The starting design is a 63-residue helical minibinder set against a zinc finger CGNR domain-containing protein from Nocardia. All structures and binding effects described here are computational predictions, not measurements.

Target sequence: MVSVFTFVSGNLALDFAGTVKERETGFVDLLTTPGALDEWLVVAGLLDRAPGCDATDFTAAVALREAVYRLAVAALTGEPWRDTDRELVNRTARGSKPVLGLRPDGGIDRGGDCDNALALIATEAVELLGGPDRARIKQCGRDACTRLYIDTSRAGSRRWCDMALCGNRAKSASFRARHGEQ

Starting binder sequence: DRYEEAFRAQMREYKREYERLKRELEEDGIDNRDEIERVRANARRFRRRNPRYAPKYSEFDDI

The two are predicted to dock like this:
Amino acid sequence: MVSVFTFVSGNLALDFAGTVKERETGFVDLLTTPGALDEWLVVAGLLDRAPGCDATDFTAAVALREAVYRLAVAALTGEPWRDTDRELVNRTARGSKPVLGLRPDGGIDRGGDCDNALALIATEAVELLGGPDRARIKQCGRDACTRLYIDTSRAGSRRWCDMALCGNRAKSASFRARHGEQ
Amino acid sequence: DRYEEAFRAQMREYKREYERLKRELEEDGIDNRDEIERVRANARRFRRRNPRYAPKYSEFDDI
Repeated sequence: MVSVFTFVSGNLALDFAGTVKERETGFVDLLTTPGALDEWLVVAGLLDRAPGCDATDFTAAVALREAVYRLAVAALTGEPWRDTDRELVNRTARGSKPVLGLRPDGGIDRGGDCDNALALIATEAVELLGGPDRARIKQCGRDACTRLYIDTSRAGSRRWCDMALCGNRAKSASFRARHGEQ
Repeated sequence: DRYEEAFRAQMREYKREYERLKRELEEDGIDNRDEIERVRANARRFRRRNPRYAPKYSEFDDI
């Protein structure tokens, strides 16, 4: 089975916000069910096993994701944060985090439930939005794509969330008249 | 294990992008070193979050 999730934003909270694609046009939500949320949490490396998210967990996860998105967009556009979004992220970040343990073979076991994983995502959002990387948040330059990412380029000149997904599509539109840049 | 398959799929995407960018730099002279470092950073972060799978696949060590 081919995973539909991608991790290209450079930050866990922004990768989570990226589970909705094309927000202003198609609004393609990849978190279609609590089971899809389970899968994302494991693939993202937050938990080693699907926590068995229920409908309440799913609703909370979607609410957190949307709050993170709106806060990040406000940061990149210079707009003030909505108090309700800021308060939701802060409240979620105060929750207990997944528990780490050492396995007998020397590996790490990550255990917990959906709320633990959401608390970790929210903590990453607080560190991003309250820290120096806030100034590096950008939104993809491809018209239909709304993915947020951290621009770590030397000149602050990165225009695409992922060259393979969005940069190449823009270049293909002009390929015959210009160099095949990626 | 579908999660292991998902890990491999994502790592293959990083590797494909990394190799493409290196070819453009080395063969075409396109200065894309910032993009290369971004892919490497994303791949490294993803491997760190998935320690139970990452050691199994040495083909991704060169990213």

The binder's first two helices flank a target loop that includes Phe7 and Val8, and both also touch a target helix around Val43. The second helix reaches target Arg154 and Arg158, while the third lies by target Asp48 and Arg110. Each mutant is compared with the baseline, the best design up to that point, which begins as the starting design.

## Mutant 1: Q10N

Binder Gln10, in the first helix, rests against target Phe7 and hydrogen-bonds to its backbone. What does Q10N do?

Computed binding goes down sharply, and the mutant cannot be placed reliably on the target. Asparagine keeps the amide but is one carbon shorter, which may cost it the hold on Phe7 in this setting. The baseline stays.

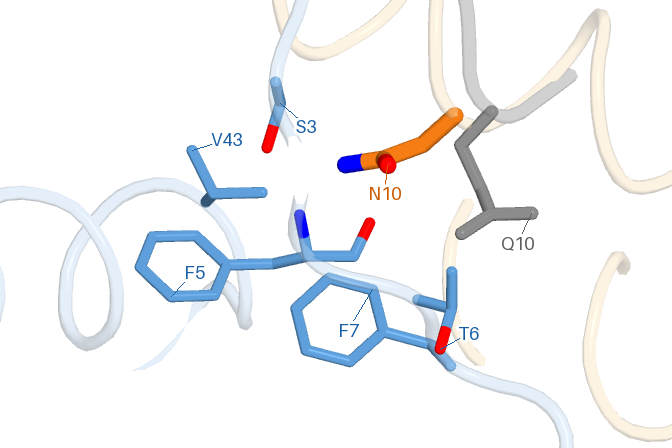
Q10N near target Phe5, Phe7 and Val43, with the old side chain in gray, the new one in orange and target residues in blue. These views use one predicted model apiece and draw its polar contacts as dashes; some don't hold up in repeat predictions, and the text doesn't count them.

## Mutant 2: E5R+N42D

Binder Glu5, in the first helix, only grazes target Met1. Asn42, in the second, lies against target Val8 and hydrogen-bonds to its backbone. How does E5R+N42D fare?

The predicted effect is strongly negative, with no dependable bound structure. Aspartate cannot donate a hydrogen bond as asparagine can, and it would put a charge beside a nonpolar valine. That makes N42D the likelier cause, though neither mutation is tested alone. Both are dropped.

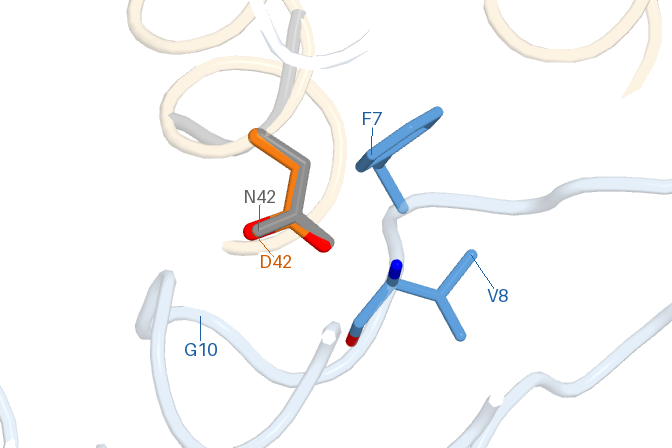
N42D laid onto the earlier design's pose, near target Phe7, Val8 and Gly10.

## Mutant 3: E13Q

Binder Glu13, in the first helix, has no lasting contact with the target. Does removing its charge with E13Q matter?

The mutation is predicted to be harmless, but no real help. Gln13 hydrogen-bonds to target Asp162, and binder Arg49 gains contact with target Leu12. An amide suits an acidic neighbor, yet an exposed hydrogen bond may be worth little more than one to water. Glu13 remains.

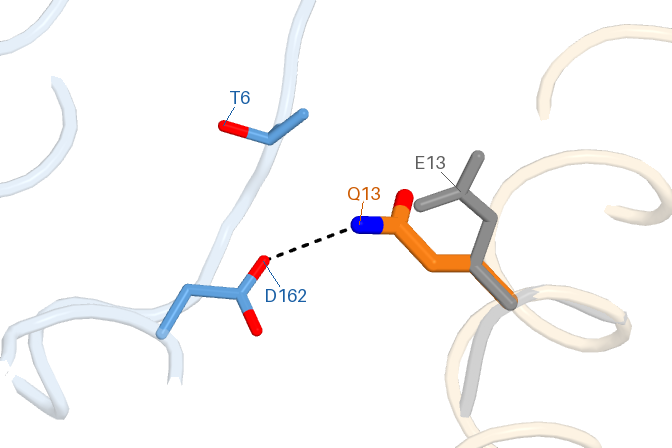
E13Q with target Thr6 and Asp162.

## Mutant 4: R52M

Binder Arg52, in the third helix, leans on target Asp48 and hydrogen-bonds to its backbone. What follows from R52M?

The result is a large predicted loss, and the binder's placement becomes uncertain. Methionine is long and flexible but lacks arginine's hydrogen-bond donors and positive charge, which this acidic loop position probably needs. Arg52 stays.

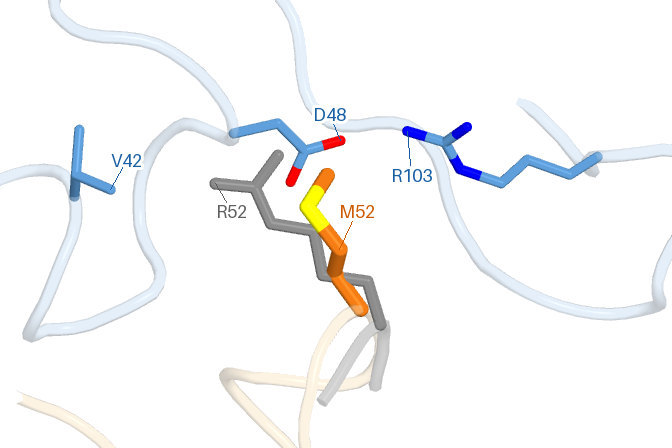
R52M with target Val42, Asp48 and Arg103.

## Mutant 5: R49L

Binder Arg49, at the end of the second helix, forms a salt bridge with target Asp15. It also touches target Ala44 and hydrogen-bonds to its backbone. How does R49L compare?

It underperforms badly in silico and yields no trustworthy complex. Leucine offers nonpolar surface but neither polar interaction, so the site seems to need arginine's reach and charged tip. The baseline is unchanged.

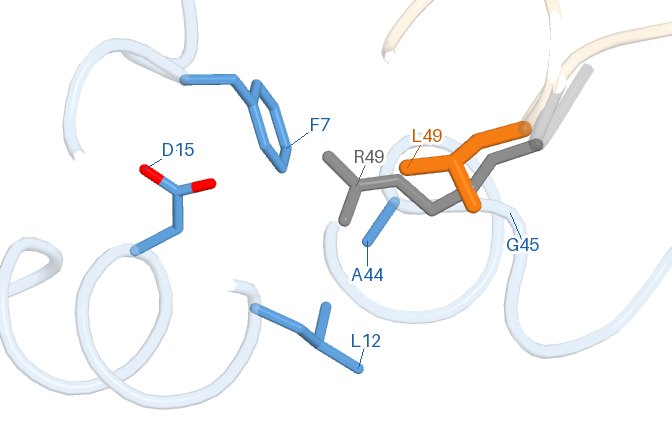
R49L with target Leu12, Asp15, Ala44 and Gly45.

## Mutant 6: R49Y+P51Q

Binder Arg49 still links target Asp15 and Ala44, while Pro51, in the third helix, sits against target Arg110. What is the effect of R49Y+P51Q?

Computed binding goes down. Tyr49 settles against target Gly45 without arginine's salt bridge or hydrogen bond, and Gln51 finds no steady partner. Losing Arg49 is a plausible cause, as with leucine, but the two effects cannot be separated. Neither mutation is kept.

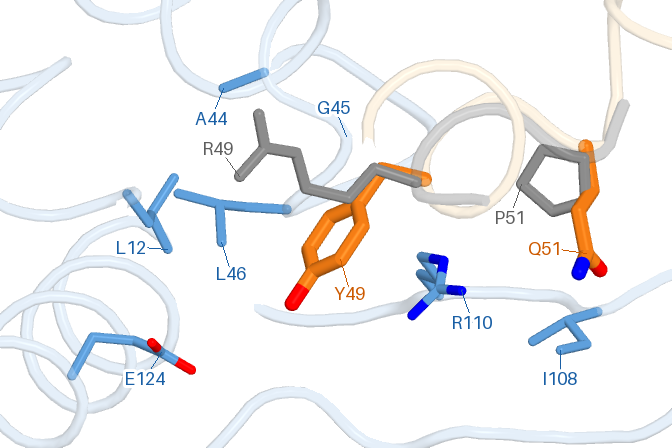
R49Y+P51Q with target Ala44, Gly45, Ile108 and Arg110.

## Mutant 7: D34N

Binder Asp34, in the second helix, contacts target Ser153 and Arg154, holding the latter through a salt bridge and a backbone hydrogen bond. What happens with the similarly shaped side chain of D34N?

The mutation is predicted to be very harmful. Asn34 has no persistent target contact. Binder Arg33 leaves its like-charged neighbor, target Arg154, and binder Glu35 pairs with target Lys171, but these shifts do not compensate. The negative charge at position 34 appears to secure this part of the interface, and Asp34 is retained.

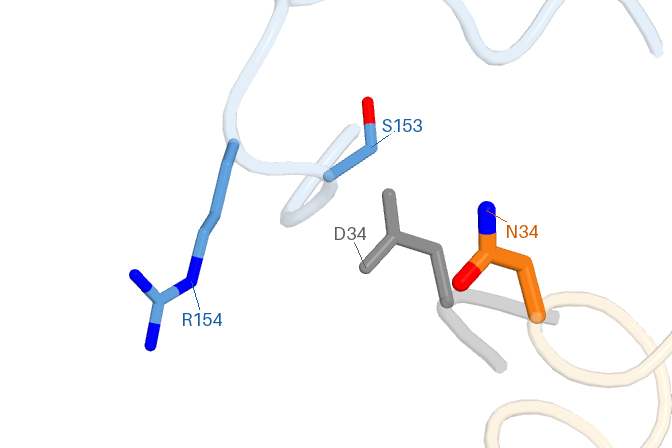
D34N with target Ser153 and Arg154.

## Mutant 8: D34W

Binder Asp34 again starts out against target Ser153 and paired with Arg154. What about the broad aromatic ring of D34W?

Here the predicted loss is large, and no convincing bound arrangement emerges. Tryptophan can stack against arginine, but it cannot form a salt bridge and may crowd the loop. The missing charge is an explanation that fits both substitutions. The baseline holds.

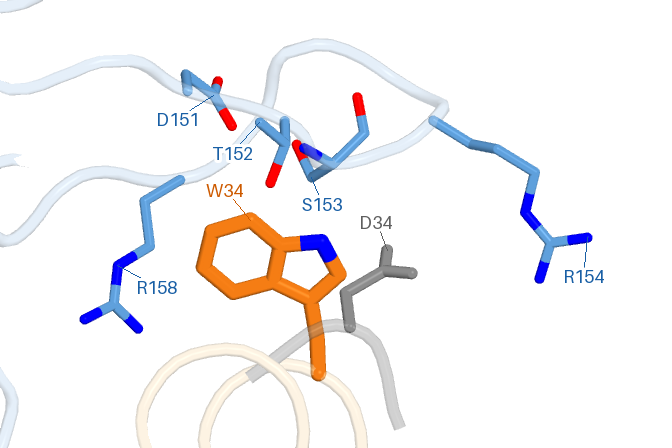
D34W with target Ser153, Arg154 and Arg158.

## Mutant 9: P51S

Binder Pro51 lies against Arg110, on a strand of the target. What does P51S do by itself?

Computed binding goes up. Ser51 hydrogen-bonds to the backbone of target Ile108. Binder Arg49 gains contact with target Gly45 and a backbone hydrogen bond with Arg110, and binder Tyr3 meets target Val43, although binder Gln10 loses its hydrogen bond to target Phe7. A small polar residue probably fits close to the strand and can donate a hydrogen bond that proline cannot. This mutant becomes the baseline.

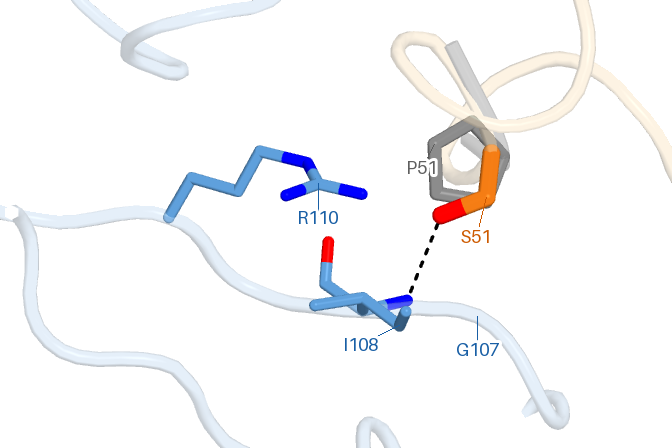
P51S with target Gly107, Ile108 and Arg110.

## Mutant 10: Q10N+R38Q

Binder Gln10 now simply rests on target Phe7. Arg38, in the second helix, forms a salt bridge with target Asp162 but presses against the like charge of target Arg158. How does Q10N+R38Q fare?

The pair outperforms the baseline in silico. Asn10 hydrogen-bonds to the backbone of target Phe5. Gln38 gives up the salt bridge but stays against Arg158 and hydrogen-bonds to it, plausibly relieving repulsion. Binder Tyr3 and Glu35 lose contact with target Val43 and Met163, respectively.

Q10N alone caused a large predicted loss in the starting design, so context seems to matter: here Gln10 has no hydrogen bond left to lose. Neither mutation can be credited separately, and both enter the baseline.

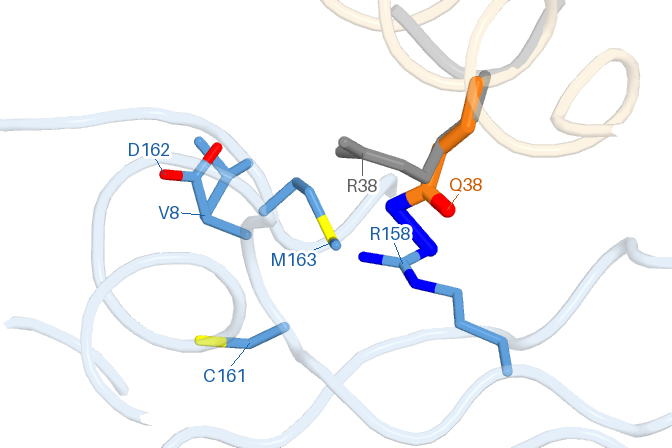
R38Q with target Arg158, Asp162 and Met163.

## Mutant 11: A9Q

Binder Ala9, in the first helix, makes no regular contact with the target. Does the longer side chain of A9Q change anything?

The predicted effect is essentially neutral. Gln9 just brushes target Ser3, and binder Tyr3 regains contact with target Val43. Position 9 probably lies too far toward the rim for a glutamine to add much. Ala9 stays.

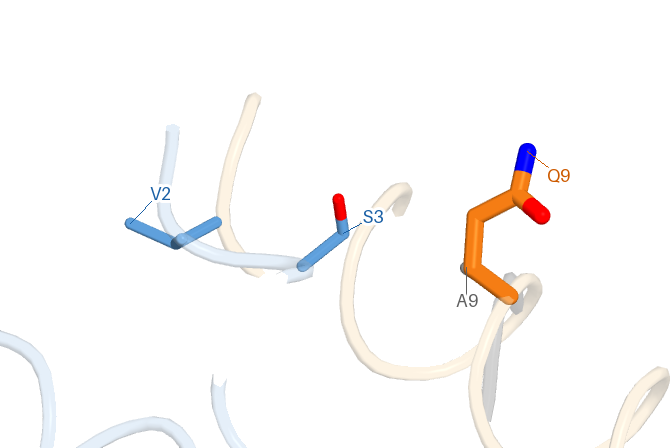
A9Q with target Val2 and Ser3.

## Mutant 12: N10A+Q38H

Binder Asn10 hydrogen-bonds to the backbone of target Phe5, and Gln38 lies along target Arg158 and hydrogen-bonds to it. What comes of N10A+Q38H?

Together they give a predicted loss. Ala10 loses touch with the target, whereas His38 keeps the Arg158 interactions and adds a hydrogen bond to the backbone of target Cys161. Binder Glu35 and Asn42 gain contacts with target Met163 and Gly10, respectively, but binder Arg2 loses its salt bridge with target Glu39. The missing amide at position 10 may outweigh the additions, though the pair cannot establish that. Both mutations are discarded.

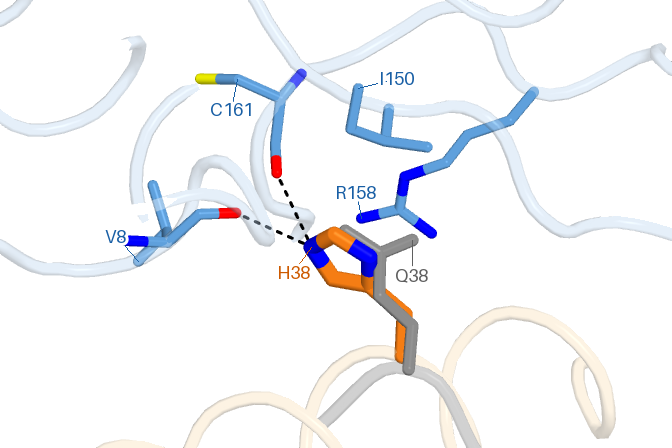
Q38H with target Val8, Ile150, Arg158 and Cys161.

## Mutant 13: E17Y+S51L

In the current baseline, binder Glu17, in the first helix, only skims target Met163 and Ala164. Ser51 lightly touches target Ile108 and Arg110. How does E17Y+S51L compare?

The combination is predicted to be harmful. Tyr17 lies against Ala164, Leu51 makes only faint contact with Ile108, and binder Arg49 loses its backbone hydrogen bond with Arg110. Leucine, like glutamine earlier, may be too large to sit close to the strand, but neither is tested alone. The baseline stands.

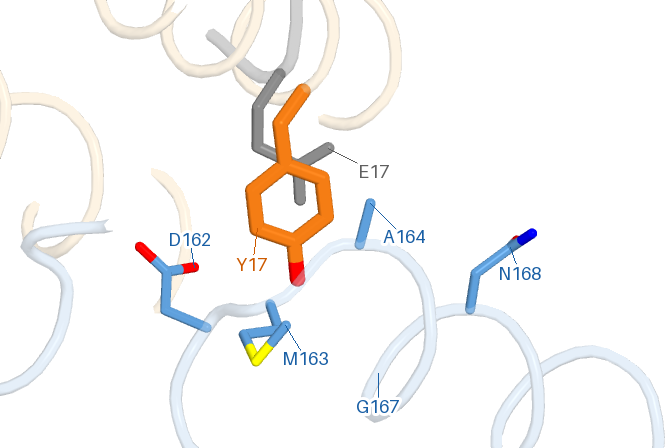
E17Y with target Asp162, Met163, Ala164 and Asn168.

## Mutant 14: P55I

Binder Pro55, in the third helix, has no consistent partner on the target. What does P55I do?

The predicted effect is positive. Ile55 reaches target Asp105, binder Ser51 recovers its hydrogen bond to the backbone of target Ile108, and binder Tyr3 touches target Val43 again. Binder Asn50 loses its hydrogen bond to Val43. Isoleucine cannot pair with a charge, so the benefit likely comes from added contact surface, or from a helix that settles better without proline. P55I joins the baseline.

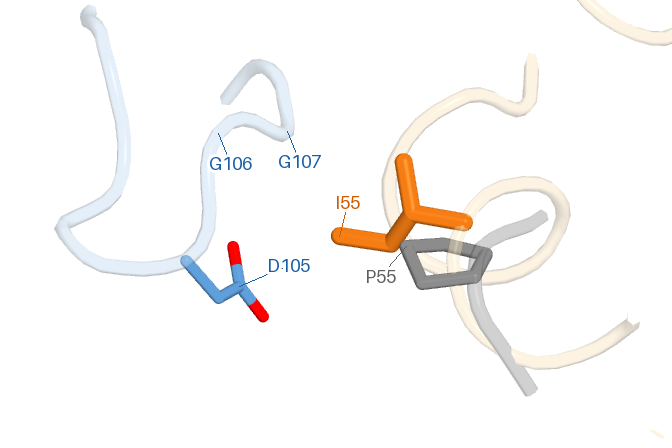
P55I with target Asp105, Gly106 and Gly107.

## Mutant 15: Y14G

Binder Tyr14, in the first helix, hydrogen-bonds to the backbone of target Phe7. What is the effect of Y14G?

Computed binding goes down steeply, leaving no reliable model of the complex. Glycine removes both the ring and its hydroxyl and tends to loosen a helix, and any of these changes could contribute. Tyr14 is kept.

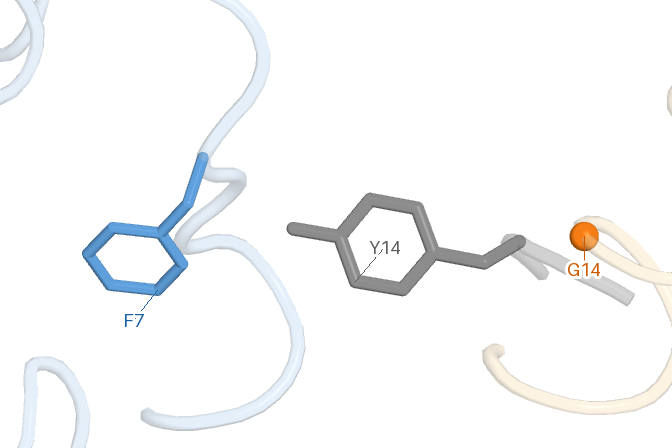
Y14G laid onto the earlier design's pose, beside target Phe7.

## What this target wants from a binder

The best design overall carries Q10N+R38Q+P51S+P55I. It shows a large predicted gain over the starting design, and its interface is modelled with confidence.

Final binder sequence: DRYEEAFRANMREYKREYERLKRELEEDGIDNRDEIEQVRANARRFRRRNSRYAIKYSEFDDI

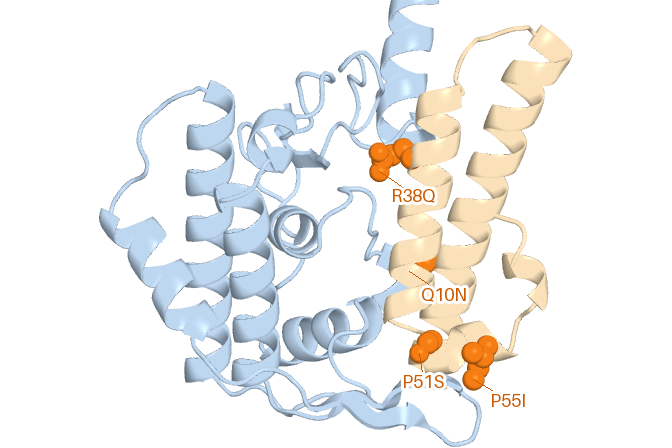
The final complex, with the target in pale blue, the binder in pale orange and the side chains that differ from the start as orange spheres.

The predictions favor polar side chains that reach the exposed backbone of the target's loop from Phe5 to Gly10: binder Asn10, Tyr14, Asn42 and Arg45. Nonpolar contact accompanies them, with binder Phe46 on target Phe7, and binder Tyr3 and Ala6 on target Val43.

On the target's basic patch, they favor a negative charge at binder position 34 for Arg154 and, with evidence only from paired mutations, a neutral hydrogen-bonding residue at 38 for Arg158. At the other end, they favor arginine at 49 beside target Gly45 and Leu46, arginine at 52 for target Asp48, a small polar residue at 51 for the Ile108 backbone, and isoleucine over proline at 55.

The predictions argue against uncharged replacements for binder Asp34, Arg49 or Arg52, and against stripping away Tyr14. Less certainly, they disfavor an acid at 42, alanine at 10 and larger side chains at 51. Glutamine at 9 or 13 adds contact without computed benefit, and the effect of shortening residue 10 appears to depend on the rest of the design.